Mutations in a minibinder against a Ferrovibrio heavy metal-associated domain

The starting design was a helical minibinder of 93 residues that laid its second helix across the strands of its target, a heavy metal-associated domain-containing protein from Ferrovibrio sp.

Target sequence: MLRIFVQNMTCGGCEKKIREGLSGIAGVEGVTVDRSQKRVHVVGPATEEEVIEIIKALGFSAEVLPARGSD

Starting design: PPSKADATADQMDDILAKIAKLAPENGQDVADIAASTDKVFDMPKAEKKKALPKLKDDLLALIDKIDNPKVKALKPEAKKLVKKMIEAVLAES

Here is the predicted structure of the unmutated complex.
Amino acid sequence: MLRIFVQNMTCGGCEKKIREGLSGIAGVEGVTVDRSQKRVHVVGPATEEEVIEIIKALGFSAEVLPARGSD
Amino acid sequence: PPSKADATADQMDDILAKIAKLAPENGQDVADIAASTDKVFDMPKAEKKKALPKLKDDLLALIDKIDNPKVKALKPEAKKLVKKMIEAVLAES
């Protein structure tokens, strides 16, 4: 499971664009997009690299978040 | 060492990974549970007491929604971890 921060997810249509773009990929079995937290969760066998490249191709930044409890 | 709440969230992530591997058809359910789990940790401390009882109920309901014999034994474990995680977060606030 991947947790991704998208700094520039600020518009109303950004959530739909990212959700639809990721849902079309083989190996993505679940997607959530939360604009208020600027966070995307991806479930499935798709690799970190594949997911990041697609988010960037849609025009957004992508940064994989570390495990919880650091901070 | 990680807090008790963080340790239960790590165990929750482990169970979610098992569910997604065994039942790929429930991948969206796993994603929804993971997003709700993040809300437990990301909300301000002042809001946690008020909001966590509802988030607990939402997480339990999301787990109950999974109707798949491949992961039947994992559901009680996941529900137990939700209760433990919420309890630990409330105790730390």

Binder Q28 hydrogen-bonded to the backbone of target E29 and V31 and rested against G30. Binder V30, A31, A34 and A35 covered target M1, G30, V31, T32, H41 and V43. Farther along, binder D38 formed salt bridges with target R3, R39 and R68, while binder F41 lay against target R68. All structures and outcomes here come from computer predictions, and none was measured in an experiment. Each design was made by mutating the best binder so far, called the template.

The first design combined Q28->E with A88->E, and predicted binding was reduced. Binder E28 lost the glutamine's hydrogen bonds to target E29 and V31 and only grazed that strand. Position 88, in the fourth helix, had no lasting target contact either way, so position 28 is the likelier cause, though the two were not separated.

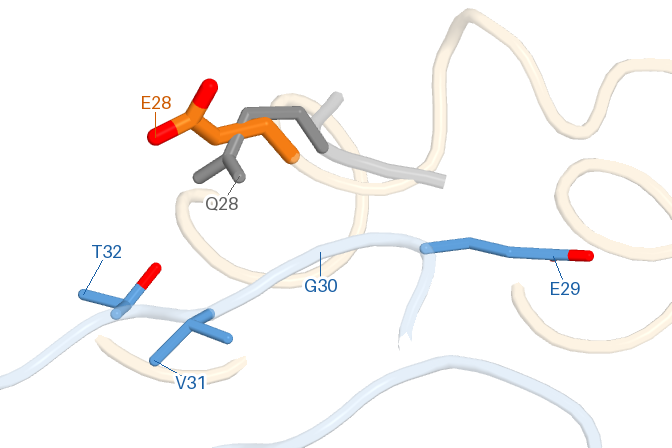
Q28->E beside target E29, G30, V31 and T32, with the old side chain gray, the new one orange and target residues blue. Throughout, dashed lines are the polar contacts of just the one model drawn; the text goes by what most predictions agree on, which may be fewer bonds.

D42->N left predicted binding essentially unchanged. The salt bridge from this second-helix position to target R39 became a hydrogen bond, apparently an adequate substitute. The template stayed as it was.

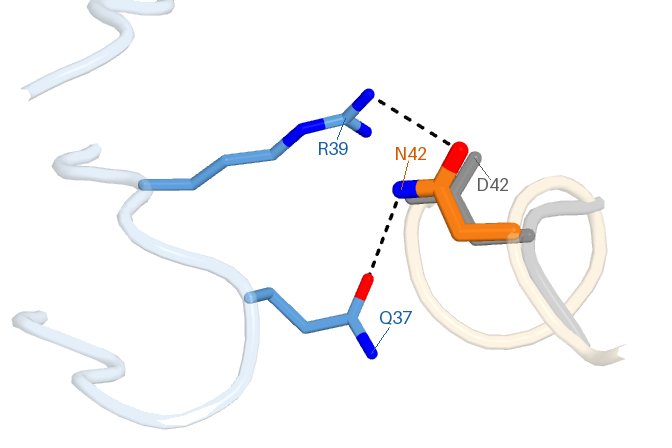
D42->N with target Q37 and R39.

With P24->R, the modelled interface deteriorated sharply. The proline, in the loop before the second helix, had only brushed target E29, yet the mutant could not be placed reliably on the target. Proline restricts the backbone, so its role may have been to shape the loop.

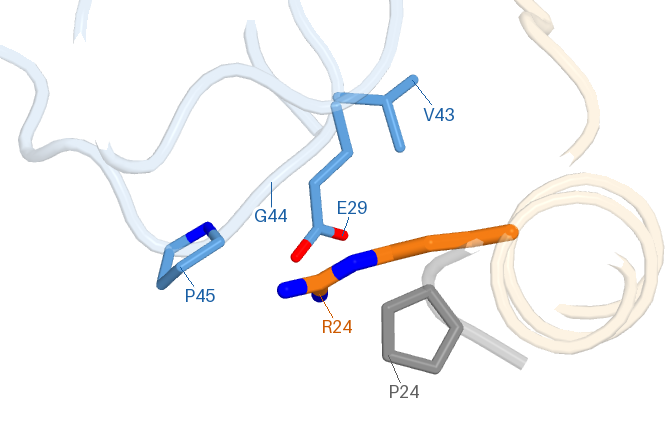
P24->R laid onto the template's pose, near target E29, V43, G44 and P45.

Q28->E together with A35->K was predicted to destabilize the complex greatly. No dependable binding arrangement emerged. A lysine may not fit where the small alanine met target T32, and the glutamate added a charge near target E29, but either mutation could be responsible.

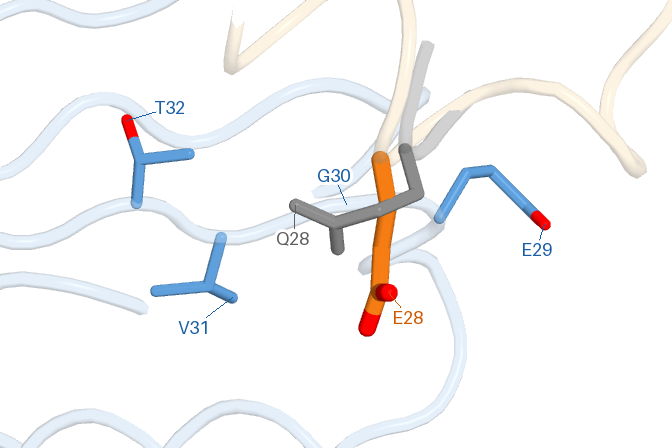
Q28->E, from the design that also carried A35->K, with target E29, G30, V31 and T32.

P24->K made the modelled interaction much weaker. As with arginine, the binder's placement became uncertain, despite the prospect of pairing with acidic target E29. Both results fit a need for proline's rigidity, or a poor tolerance for long, positive side chains there.

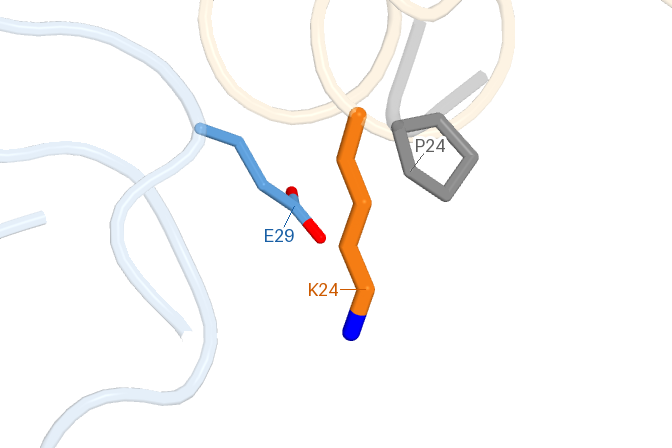
P24->K laid onto the template's pose, near target E29.

A17->S and F41->L were made together, and the modelled interface improved. In the first helix, binder S17 came lightly against target M1, where alanine had made no steady contact. Binder L41 leaned on target R68 as phenylalanine had, suggesting that an aromatic ring was unnecessary. These small shifts do not show which mutation helped, and both entered the template.

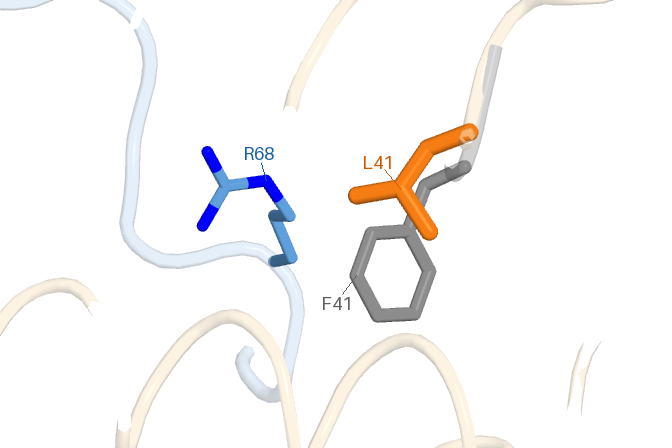
F41->L against target R68.

D42->N was then tried on this new template, and the predicted effect was positive. The salt bridge to target R39 gave way to glancing contact with target Q37 and R39, which does not explain the gain. The mutation was kept, and its earlier neutral result suggests that its value depended on the surrounding sequence.

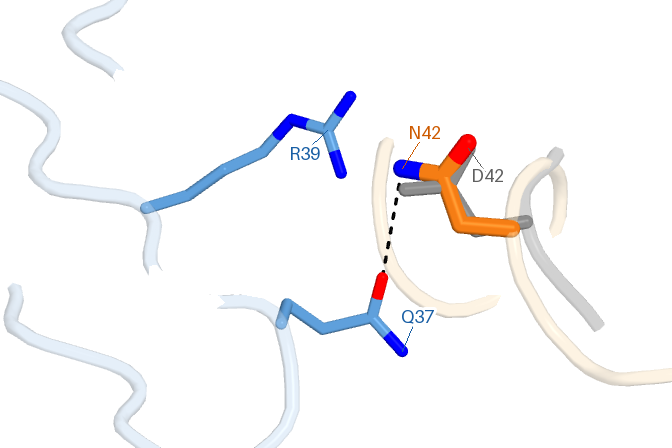
D42->N on the template carrying S17 and L41, with target Q37 and R39.

P1->S, at the binder's amino terminus, was predicted to stabilize the complex. Proline had made no steady contact, and serine only skimmed target D71. Elsewhere, binder S17 gained a hydrogen bond to the target M1 backbone, and binder A31 and A35 settled against target V43 and H41, respectively. Target H41 lost its packing with binder A34 and its hydrogen bond with binder D38. The benefit may have come from this resettling, and S1 was carried forward.

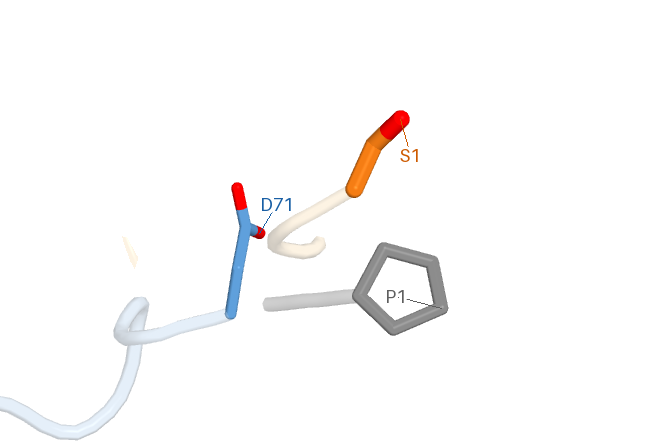
P1->S near target D71, with the old binder laid onto the new pose.

D10->E reduced predicted binding. In the template, this first-helix aspartate lay against target A67 and R68, formed a salt bridge with R68 and hydrogen-bonded to the backbone of R68 and G69. Glutamate kept only the bond to the R68 backbone, and binder D6 and A9 also lost their hold on that arginine. Since the charge was the same, the extra length probably spoiled a close fit.

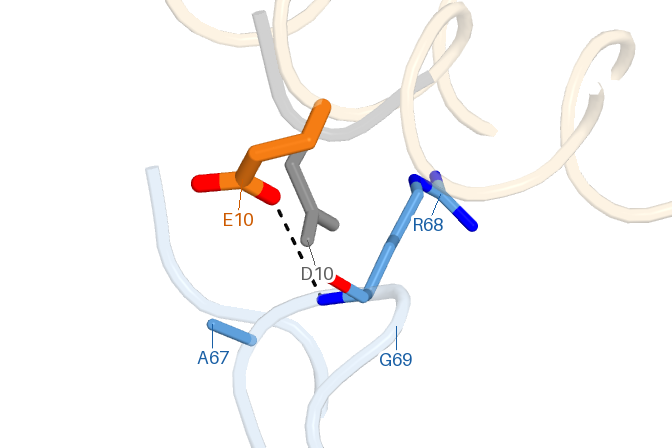
D10->E with target A67, R68 and G69.

The modelled interaction also weakened with D13->G. The aspartate had rested on target M1 and paired with target R68, whereas glycine scarcely reached M1. Target R68 also lost its contacts with binder A9 and its salt bridge with binder D10. Losing the acidic side chain, perhaps along with glycine's tendency to loosen helices, seems to have unsettled this patch.

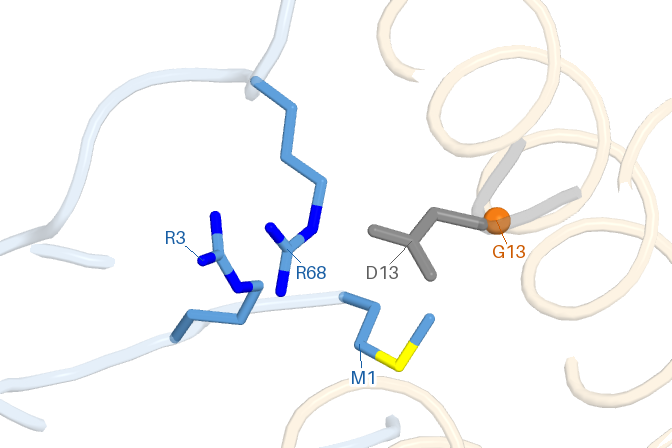
D13->G with target M1, R3 and R68.

Pairing S1->K with S17->A had a strongly negative predicted effect. Neither new residue kept steady contact with the target, and alanine has no hydroxyl to bond with the target M1 backbone. The packing of binder A31 on target V43 and binder A35 on target H41 also disappeared. At least one of the serines appears valuable, but their shares cannot be told apart.

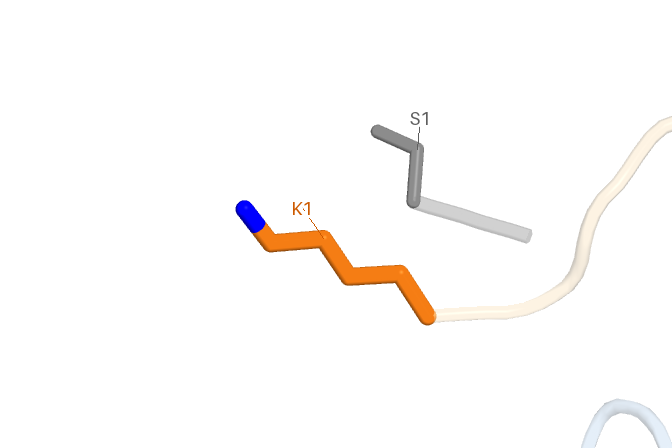
S1->K with the old binder laid onto the new pose and no target residue close enough to be drawn.

With S17->D and Q28->E, the modelled interface deteriorated. Binder D17 still bonded to the target M1 backbone, and binder E28 retained the glutamine's contacts, so neither site directly explains the loss. Binder A31 and D32 gained hydrogen bonds to target T32, while some contacts with target H41, V43 and R68 were lost. Every design containing E28 fared worse, possibly through repulsion from target E29, but that mutation was never made alone.

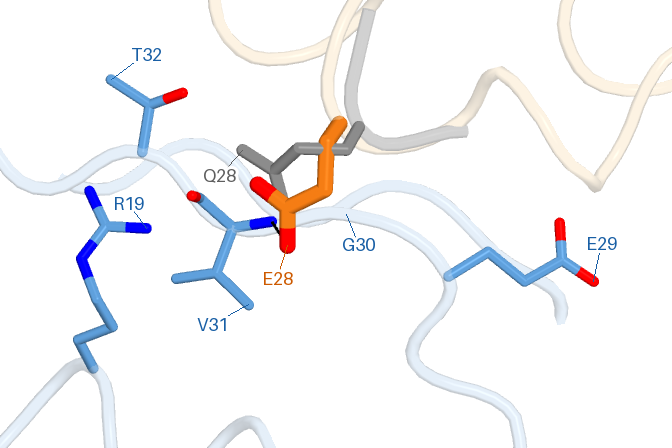
Q28->E, from the design that also carried S17->D, with target R19, E29, G30, V31 and T32.

D38->R greatly reduced predicted binding. The aspartate had paired with target R3, R39 and R68, and the mutant yielded no trustworthy model of the complex. A bulky positive side chain among those arginines would be expected to cause both repulsion and crowding.

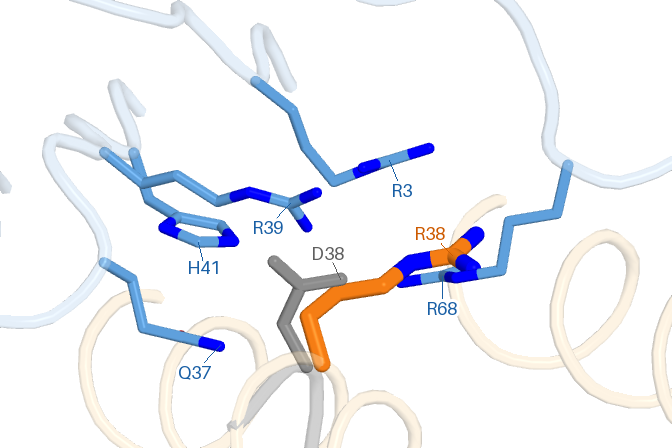
D38->R laid onto the template's pose, among target R3, Q37, R39, H41 and R68.

For D38->S, the predicted effect was about neutral. Serine gave up the salt bridges but hydrogen-bonded to target H41 and R68. A small polar residue therefore seems sufficient here, even without a negative charge. The template kept D38.

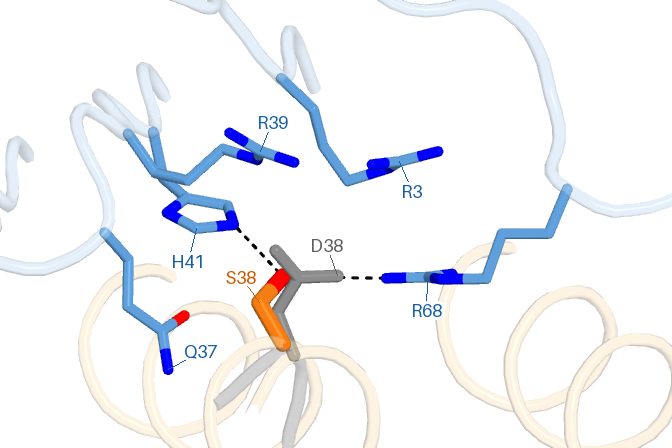
D38->S among target R3, Q37, R39, H41 and R68.

K39->R left the modelled interaction about as strong as before. The binder's lysine had lain against target Q37, while arginine made only passing contact with target D34 and Q37. This second-helix position apparently accepted either long, positive residue, and the lysine stayed.

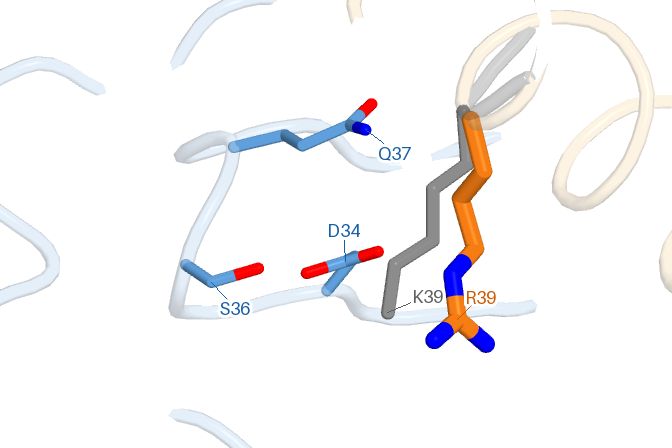
Binder K39->R near target D34, S36 and Q37.

D10->S combined with A20->P was predicted to destabilize the complex. Like glutamate before it, binder S10 kept only the hydrogen bond to the target R68 backbone, and binder D6 and A9 again let go of that residue. Binder P20 packed against target V43, which alanine had hardly reached, but proline may also strain the first helix. Either mutation could have contributed.

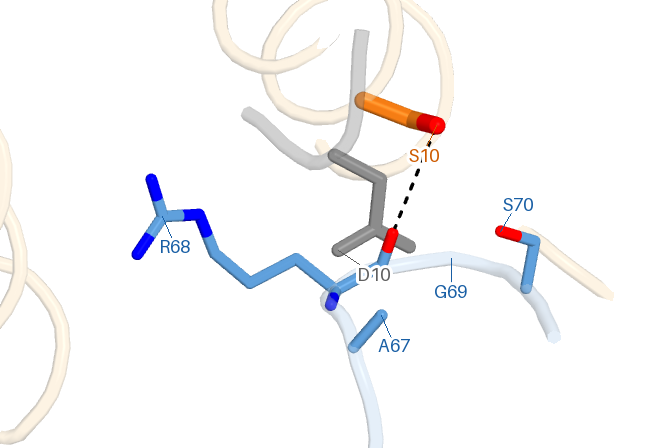
D10->S with target A67, R68, G69 and S70.

The best design overall carried P1->S, A17->S, F41->L and D42->N. Its interface was modelled with confidence, and its predicted binding was much improved over the start.

Final design: SPSKADATADQMDDILSKIAKLAPENGQDVADIAASTDKVLNMPKAEKKKALPKLKDDLLALIDKIDNPKVKALKPEAKKLVKKMIEAVLAES

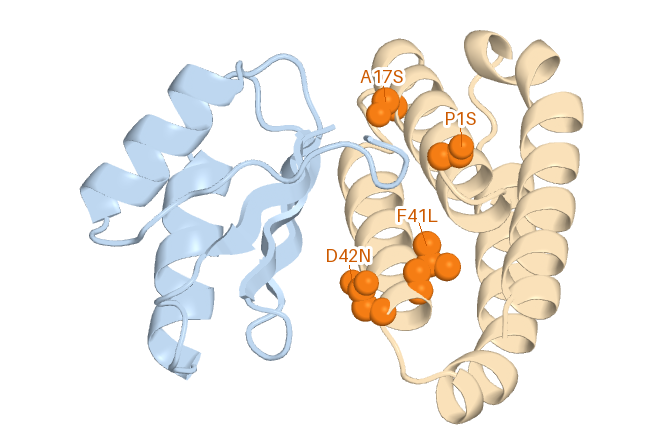
The whole final complex, with the target pale blue, the binder pale orange and side chains that differ from the start as orange spheres.

For this target, the predictions favor a binder that covers the strands with one helix and holds target R68 with help from another. On the binder's second helix, that means glutamine at 28 against the target backbone, small nonpolar residues at 30, 31, 34 and 35, and a short acidic or polar residue at 38. On the first helix, they favor aspartates at 10 and 13 for target R68, and serine at 17 for the target M1 backbone. Serine at 1, leucine at 41 and asparagine at 42 suited this setting, though L41 was only introduced alongside S17. The predictions argue against arginine at 38, arginine or lysine in place of binder P24, a longer acid at 10 and glycine at 13. Glutamate at 28 also looks unfavorable, on evidence from paired mutations only.